Side-chain substitutions in an antibody Fv against a DUF1127 protein

The target is a DUF1127 domain-containing protein from Rhodobacterales. Its binding site is largely helical, with nonpolar side chains lying among charged ones.

Target sequence: MAYANDIRTVAPASTGSFGGVFKTVAERYARYRVYRETVAELSGLSDRDLSDLGLSRASIRAVAHTAAYGG

The starting antibody Fv: VH: QVQLVQSGAEVKKPGSSVKVSCKASGGTFGDLSVHWVRQAPGQGLEWIGRIIYFDDTTNYNQKFKGRATITADKSTSTAYMELSSLRSEDTAVYYCARAELLESLALDYWGQGTLVTVSS VL: QIQLTQSPSSLSASVGDRVTITCSASSSVSLFYWYQQKPGKAPKAWIYYGSKLASGVPSRFSGSGSGTDYTLTISSLQPEDFATYYCQQTGNRLLTFGGGTKVEIK

Co-folded model of the target and the binder:
């Protein structure tokens, strides 16, 4: 007779806490830089230039968020 | 960094359709849109249309409106361009190109091109 | 829809020559770019907003102009500069390319 099932779902601890945490932080910062730089770039455009691109001044932050973090 | 890889060359009969794919990989640049541009042998660049990733808005060169359909699958980072009712004058290299929001808003990244040959 | 007229359609020049390419728009534009294309290759973005050189573009290239009239200049032509150059604008959600200027060795 087989012994009772033993279900173990313990997630492993993160590997390489120093290197792993730093790379994750670096990735988050890189995306924030894309967001910030995109807002700055689009904010410097005229309303006509934004319209020519198919954008609006009201949509700048939403567009930048999508560009940085995905939609 | 960012690479755009297109589907392989196609040979098509007049009246049929072709669908070219463009897969993006790599890079941390923000995406605005993907564009499709074609170049017939010995000819200049001709813009077909684009899709804006934010809201899937499409715009087409009036020459191709009604025949060209551009779509994107953001989950696979793949854009598609379908051209219907093909004719011999549609023989060209078809490029995808990516407009980035960072610094330029130009078409900074181009695929390798896909030759579509339409022959009777 | 804005039309771009490039001039000349082709030119022959010697290494060391000053080369000027013009692009005229049918109405005023500001989202304006130049591309370089070599045979068998995809185009490369070359000059942004009519005047800002893309990364890696040699300083012998310059762009000038605004509104309807734009110019690409190569101050001293080099062998690697032989290519076709296209202007491009974005306006009213549409893109337009100029007809191209083929620069050849004399």

Residues are numbered sequentially along each chain, rather than by an antibody scheme. The prefixes H: and L: mark the binder's heavy and light chains, and residues without a prefix belong to the target. All structures and all gains or losses in binding are computed predictions, and none has been checked by experiment.

In the starting design, the heavy chain covers mostly nonpolar surface. H:Leu32 lies against Leu55, H:Phe54 against Ala62 and Val63, H:Leu101 against Thr38 and Leu42, and H:Leu105 against Leu45 and Leu53. The light chain forms hydrogen bonds with Glu41, Arg48, Asp49 and Asp52. Each trial is made from the best design so far and compared with it.

1. H:G30Y puts an aromatic ring in CDR-H1, where the glycine only grazes Val34 and Ala67. By the model, the variant is about as likely to bind as the starting design. The tyrosine packs against Val34, but that contact may only repay the cost of replacing a flexible glycine. The glycine stays.

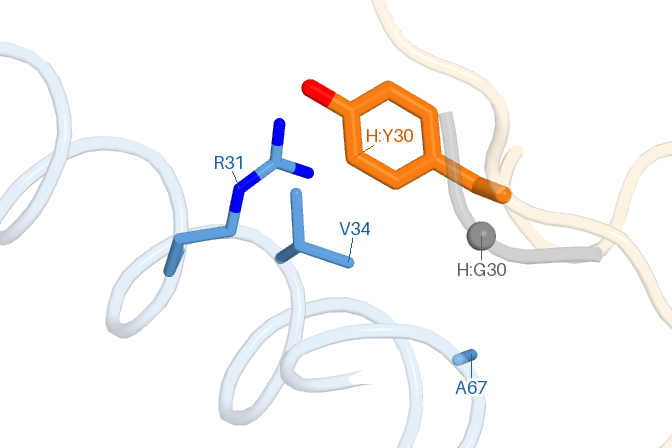
H:G30Y is shown with Arg31, Val34 and Ala67, with the old residue in gray, the new side chain in orange and target residues in blue. These views use one predicted model apiece and draw its polar contacts as dashes; the text counts only contacts that most of the models share.

2. H:L32K replaces the CDR-H1 leucine that rests on Leu55 with a lysine. The variant is expected to be a weaker binder, and the leucine is kept. No reliable pose emerges, so the lysine's contacts are unknown. A plausible reason for the loss is that a charged amine must shed water to approach Leu55, which offers no polar partner in return.

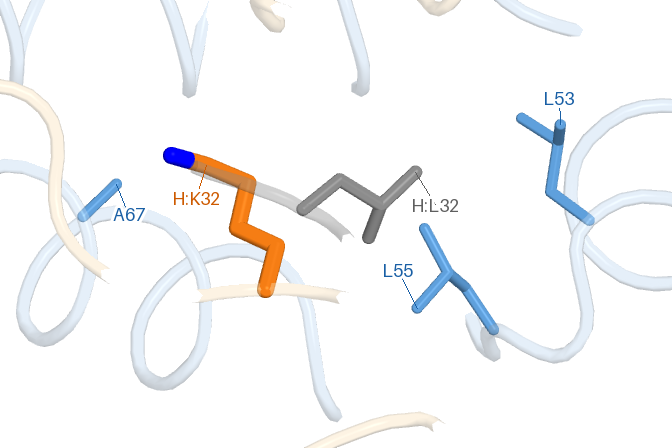
H:L32K is shown with the target's Leu53, Leu55 and Ala67.

3. H:L32K is now paired with L:Y49H in CDR-L2. The leucine contacts Leu55, and the tyrosine forms a hydrogen bond with Glu41. The model makes this variant less likely to bind, and neither substitution is kept. Its placement on the target is again uncertain. Since the lysine is unfavorable by itself, the result says little about the histidine.

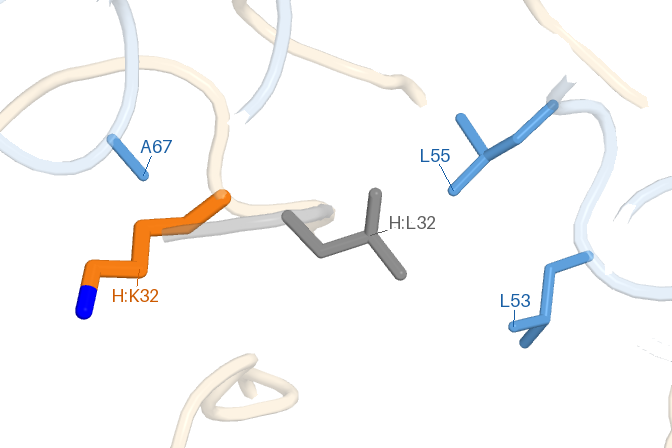
H:L32K is shown near Leu53, Leu55 and Ala67, with the variant laid onto the earlier design's pose.

4. H:D31A removes a carboxylate from CDR-H1, where the aspartate makes only slight contact with Ala67. The variant is expected to be a stronger binder and becomes the best design so far. The alanine is just as peripheral, and the contacts change elsewhere. H:Leu101 reaches Val63, and L:Arg93 bonds to the Ser51 backbone and packs against Asp52, while H:Arg50 loses its hydrogen bond to the Leu53 backbone. Removing a negative charge may suit this rather acidic site, or may let the loops settle differently.

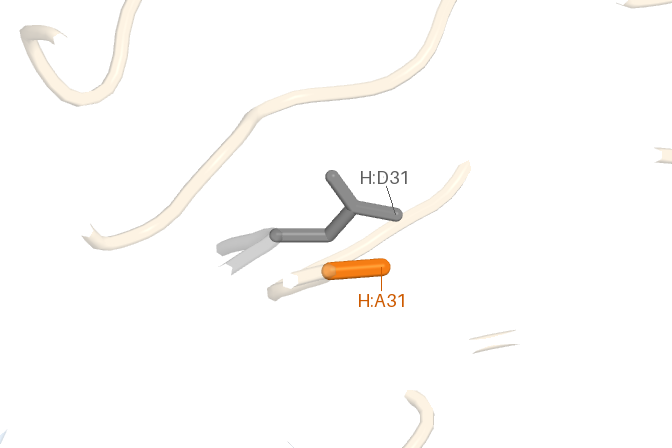
H:D31A is shown with no target residue close enough to be drawn.

5. H:F29M and L:N92R are made together. The CDR-H1 phenylalanine packs against Val34 and Ala68, and the CDR-L3 asparagine bonds to Asp52 through its own backbone. By the model, the variant is less likely to bind, so both substitutions are dropped. The arginine keeps the backbone bond, but the pose shifts and the methionine merely brushes Gly71. H:Gly30 loses its backbone bond with Ala67, and H:Leu101 leaves Leu42 and Val63. New contacts from H:Thr28 to Gly70 and Gly71, and a restored bond from H:Arg50 to Leu53, apparently do not compensate.

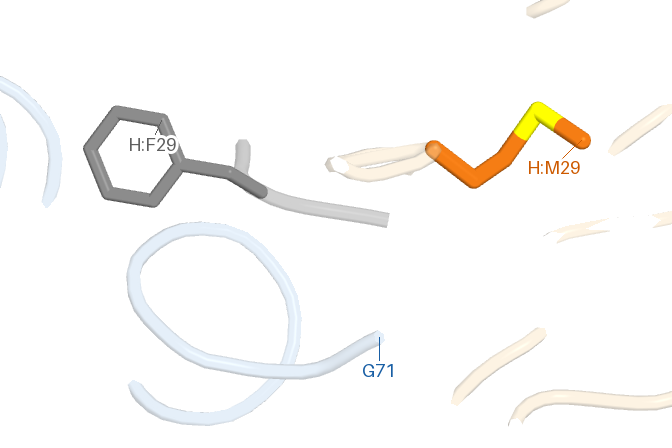
H:F29M is shown with Gly71, with the old binder laid onto the new pose.

6. H:F29M is made alone, exchanging the ring that lies on Val34 and Ala68 for a flexible thioether. A weaker binder is expected, and the phenylalanine stays. The methionine finds no lasting contact with the target, and the bond between H:Gly30 and Ala67 disappears again. In this design, the rigid ring probably helps hold CDR-H1 against the target. The preceding loss therefore need not have come from L:N92R.

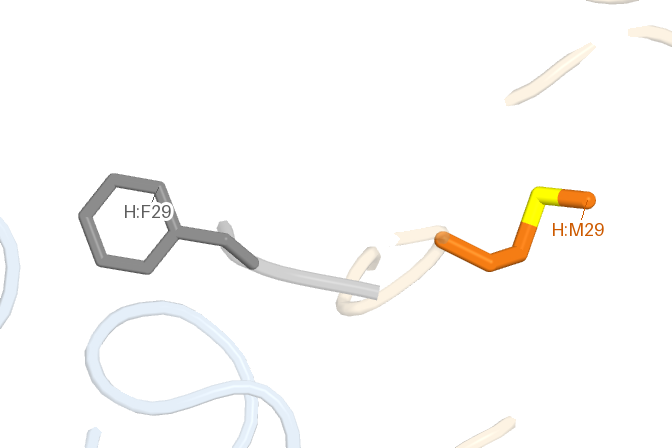
H:F29M is shown with the old binder laid onto the new pose and no target residue near enough to be drawn.

7. H:A99Q lengthens a CDR-H3 residue that has no consistent contact with the target. The model rates this variant more likely to bind, and it is carried forward. The glutamine only skims Leu53, but H:Arg50 regains its bond to the Leu53 backbone and H:Phe54 reaches Thr66, while L:Arg93 stops packing against Asp52. The benefit may be indirect, with the longer side chain filling space and supporting neighboring loops.

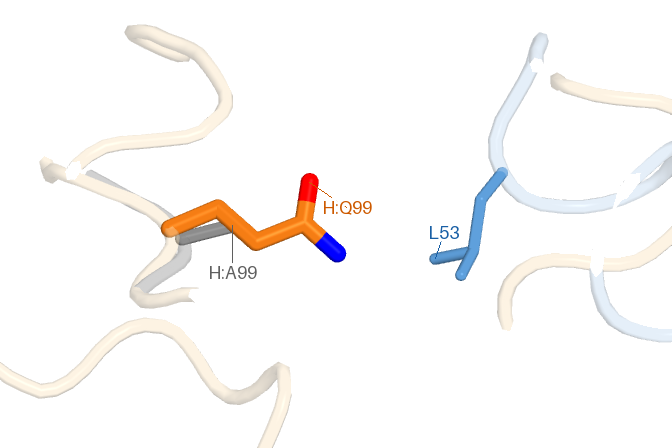
H:A99Q is shown with the target's Leu53.

8. L:R93K exchanges one positive side chain for another in CDR-L3. The arginine bonds to the side chain and backbone of Ser51, shares a backbone hydrogen bond with Asp52 and lies against Gly54. Predicted binding is essentially unchanged, and the arginine remains. Lysine preserves all of this except the bond to the Ser51 side chain, which suggests that this bond contributes little.

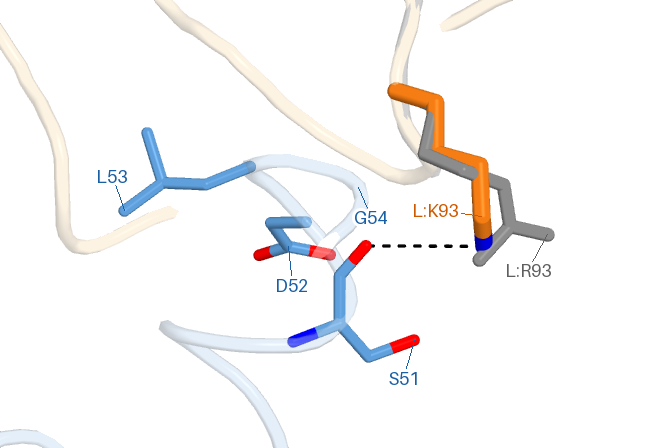
L:R93K is shown with Ser51, Asp52, Leu53 and Gly54.

9. H:L101K in CDR-H3 is combined with L:V29I in CDR-L1. The leucine sits against Thr38, Leu42 and Val63, whereas the valine scarcely reaches Arg48. The variant is expected to be a much weaker binder and is set aside. The lysine retains only Thr38, and the isoleucine stays marginal. Packing is also lost between H:Leu32 and Leu53, H:Phe54 and Thr66, and H:Leu102 and Thr38. A charge introduced into a nonpolar patch is the likelier cause, although neither substitution is tested alone.

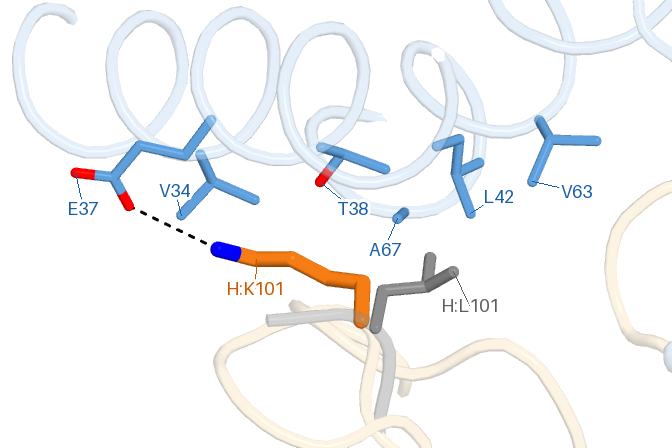
H:L101K is shown with Val34, Glu37, Thr38, Leu42, Val63 and Ala67.

10. L:S28L places a nonpolar side chain in CDR-L1, where the serine's backbone forms a hydrogen bond with Arg48. The variant is no more or less likely to bind, by the model, and the serine is retained. The leucine makes only glancing contact with Arg48, while L:Arg93 packs against Asp52 again. The Arg48 bond may be worth little, or the regained packing may offset its loss.

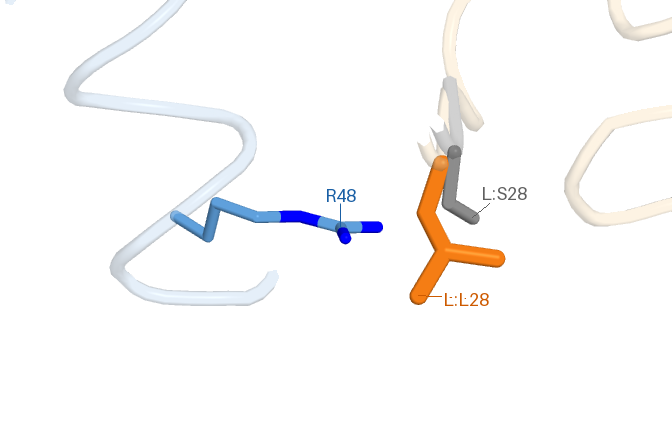
L:S28L is shown with the target's Arg48.

11. L:S30N changes the CDR-L1 serine that forms a hydrogen bond with Asp49. A binder of similar strength is expected, so the best design so far stands. Asparagine also bonds to Asp49, and its amide appears to serve the carboxylate about as well as the serine hydroxyl does.

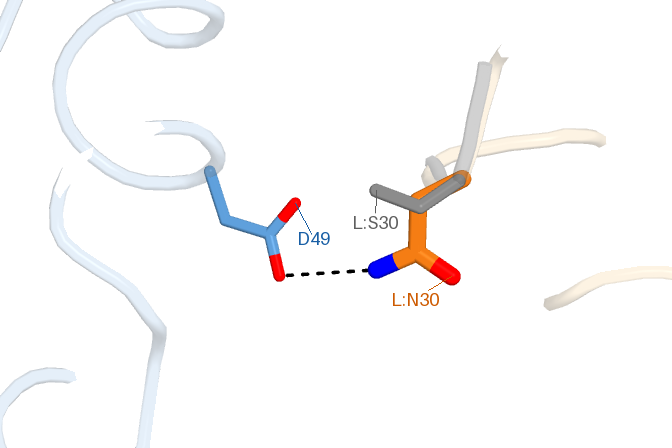
L:S30N is shown with the target's Asp49.

12. H:G30F adds a ring at the CDR-H1 glycine, whose backbone bonds to that of Ala67. By the model, the variant is less likely to bind, and the glycine is kept. The phenylalanine preserves the bond and packs against Ala67 and Gly70. H:Thr28 gains a backbone bond to Arg31 and L:Arg93 packs against Asp52, but H:Phe54 loses Ser59 and Thr66. The local gains may come at the expense of the fit of CDR-H2. Tyrosine is neutral here in trial 1, so any penalty for a ring seems to depend on the surrounding design or on the ring itself.

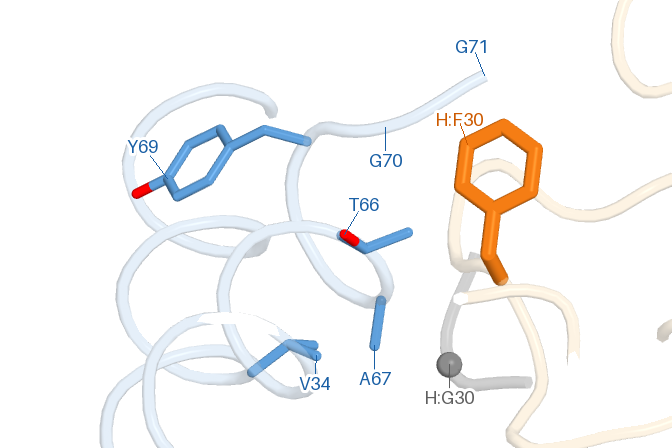
H:G30F is shown with Val34, Thr66, Ala67, Tyr69, Gly70 and Gly71.

13. H:F29M is paired with H:S104G in CDR-H3. The phenylalanine now contacts Arg31, Val34 and Ala68, while the serine has no stable target contact. The variant is expected to be a stronger binder, and both substitutions are carried forward. The methionine holds Arg31 and Val34, the glycine makes no regular contact, and H:Leu32 loses its packing against Leu53. These contacts do not explain the gain. Glycine may allow CDR-H3 a more favorable conformation, but it is not tested alone, and the design has also acquired H:A99Q since trial 6. The credit belongs to the pair.

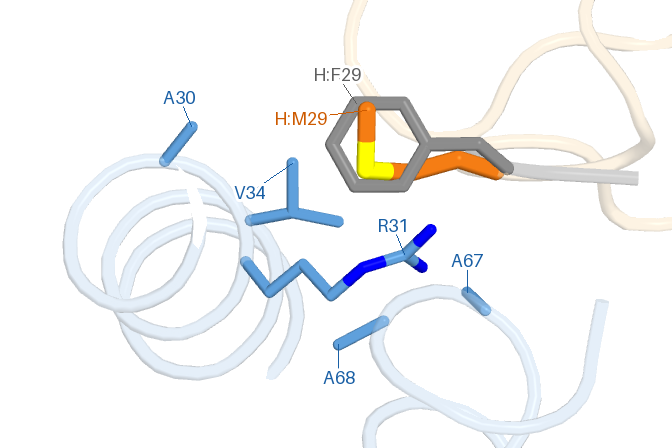
H:F29M is shown with Ala30, Arg31, Val34, Ala67 and Ala68.

14. L:Y49T shortens the CDR-L2 tyrosine, which by now has only faint contact with Glu41. The modelled likelihood of binding hardly moves, and the tyrosine stays. Threonine makes no persistent contact with the target, suggesting that this design depends little on reaching Glu41.

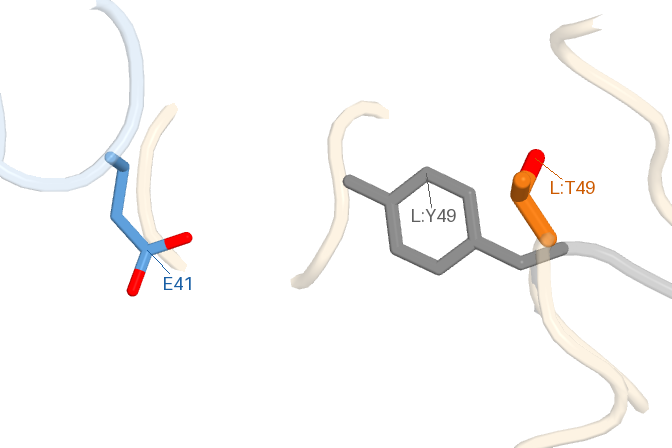
L:Y49T is shown with the target's Glu41.

15. H:F54M replaces the CDR-H2 ring that covers Ala62 and Val63. The variant is far less likely to bind, by the model, and the phenylalanine is retained. Methionine keeps Val63 but not Ala62. Elsewhere, H:Leu102 loses Thr38 and H:Leu105 gains Leu42. Both side chains at position 54 are nonpolar, so shape is the probable difference: a broad, rigid ring can cover the helix surface around a small alanine better than a narrow, flexible chain.

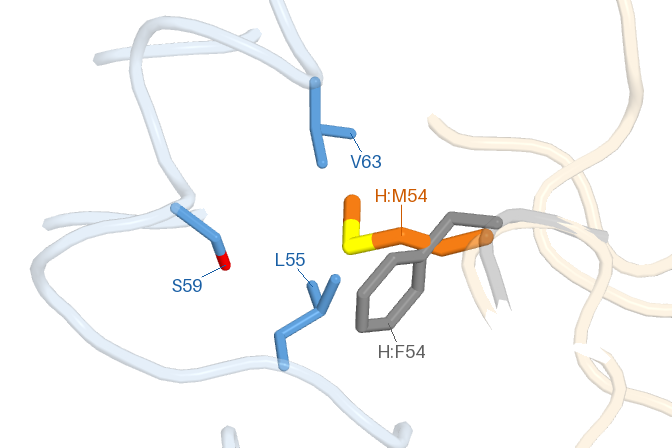
H:F54M is shown with Leu55, Ser59 and Val63, with the old binder laid onto the new pose.

16. L:G91K adds a positive side chain in CDR-L3, where the glycine lightly touches Asp52. The variant is expected to bind about as strongly as before and is not adopted. The lysine packs against Asp52, while L:Ser28 loses its backbone bond to Arg48. The opposite charges form no hydrogen bond, and their proximity may do no more than balance the cost of ordering a long side chain.

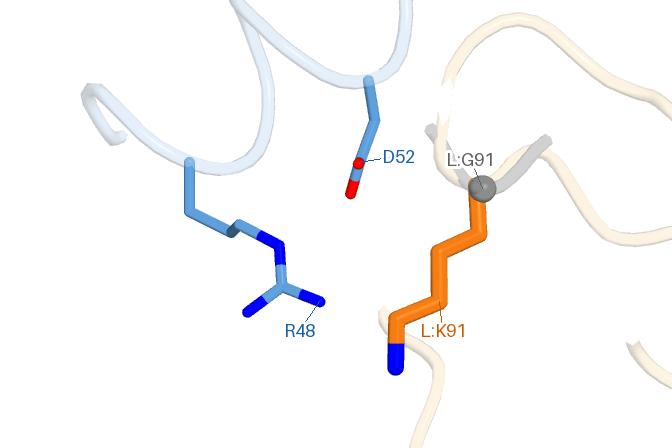
L:G91K is shown with the target's Arg48 and Asp52.

17. L:R93G removes the side chain of a residue that rests on Gly54 and shares a backbone hydrogen bond with Asp52. The model finds the variant about equally likely to bind, and the arginine stays. Glycine gives up the Gly54 contact but keeps the bond, and L:Asn92 gains a backbone-to-backbone bond with Asp52. Together with trial 8, this suggests that the main chain does most of the work here.

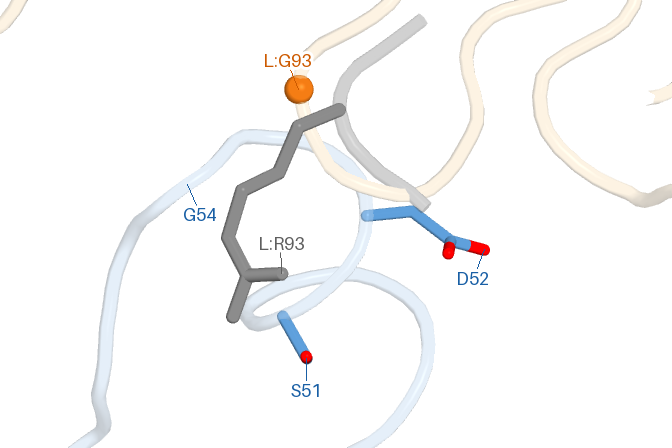
L:R93G is shown with Ser51, Asp52 and Gly54.

The best design overall is that of trial 13, which carries H:F29M, H:D31A, H:A99Q and H:S104G with an unchanged light chain. It is expected to be a much stronger binder than the starting design, and its interface is predicted with confidence.

Final sequence: VH: QVQLVQSGAEVKKPGSSVKVSCKASGGTMGALSVHWVRQAPGQGLEWIGRIIYFDDTTNYNQKFKGRATITADKSTSTAYMELSSLRSEDTAVYYCARQELLEGLALDYWGQGTLVTVSS VL: QIQLTQSPSSLSASVGDRVTITCSASSSVSLFYWYQQKPGKAPKAWIYYGSKLASGVPSRFSGSGSGTDYTLTISSLQPEDFATYYCQQTGNRLLTFGGGTKVEIK

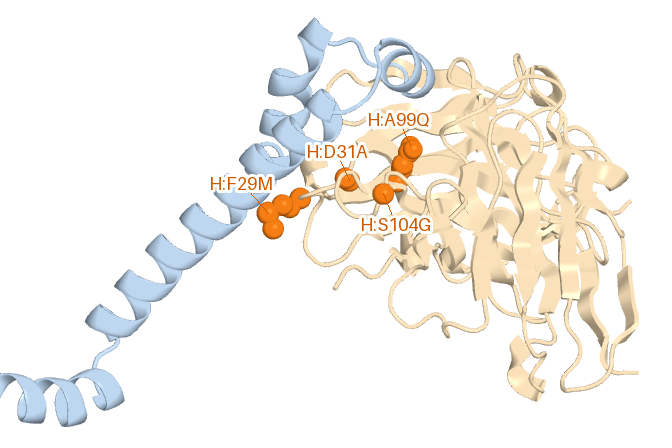
The whole final complex is shown with the target in pale blue, the binder in pale orange and the side chains that differ from the start as orange spheres.

For this target, the predictions favor a nonpolar heavy-chain surface. It has an aromatic ring at H:54 over Ala62 and Val63, a leucine at H:32 against Leu55, and probably a leucine at H:101 against Thr38, Leu42 and Val63. H:Ile52, H:Leu102 and H:Leu105 extend this surface, although no trial varies them. In CDR-H1, glycine suffices at H:30 for the backbone bond to Ala67, and the choice between phenylalanine and methionine at H:29 depends on the rest of the design. Positions with little direct contact also matter: alanine is favored over aspartate at H:31, glutamine over alanine at H:99, and glycine at H:104 when paired with methionine at H:29.

On the light chain, the predictions allow more freedom. Serine or asparagine at L:30 can bond to Asp49, and the backbone at L:92 and L:93 engages Asp52, with no predicted benefit from an added positive charge at L:91. The changes to avoid are placing lysine against the nonpolar patch, trading the H:54 ring for a flexible chain, and adding bulk that gains local contacts while disturbing the packing of a neighboring loop.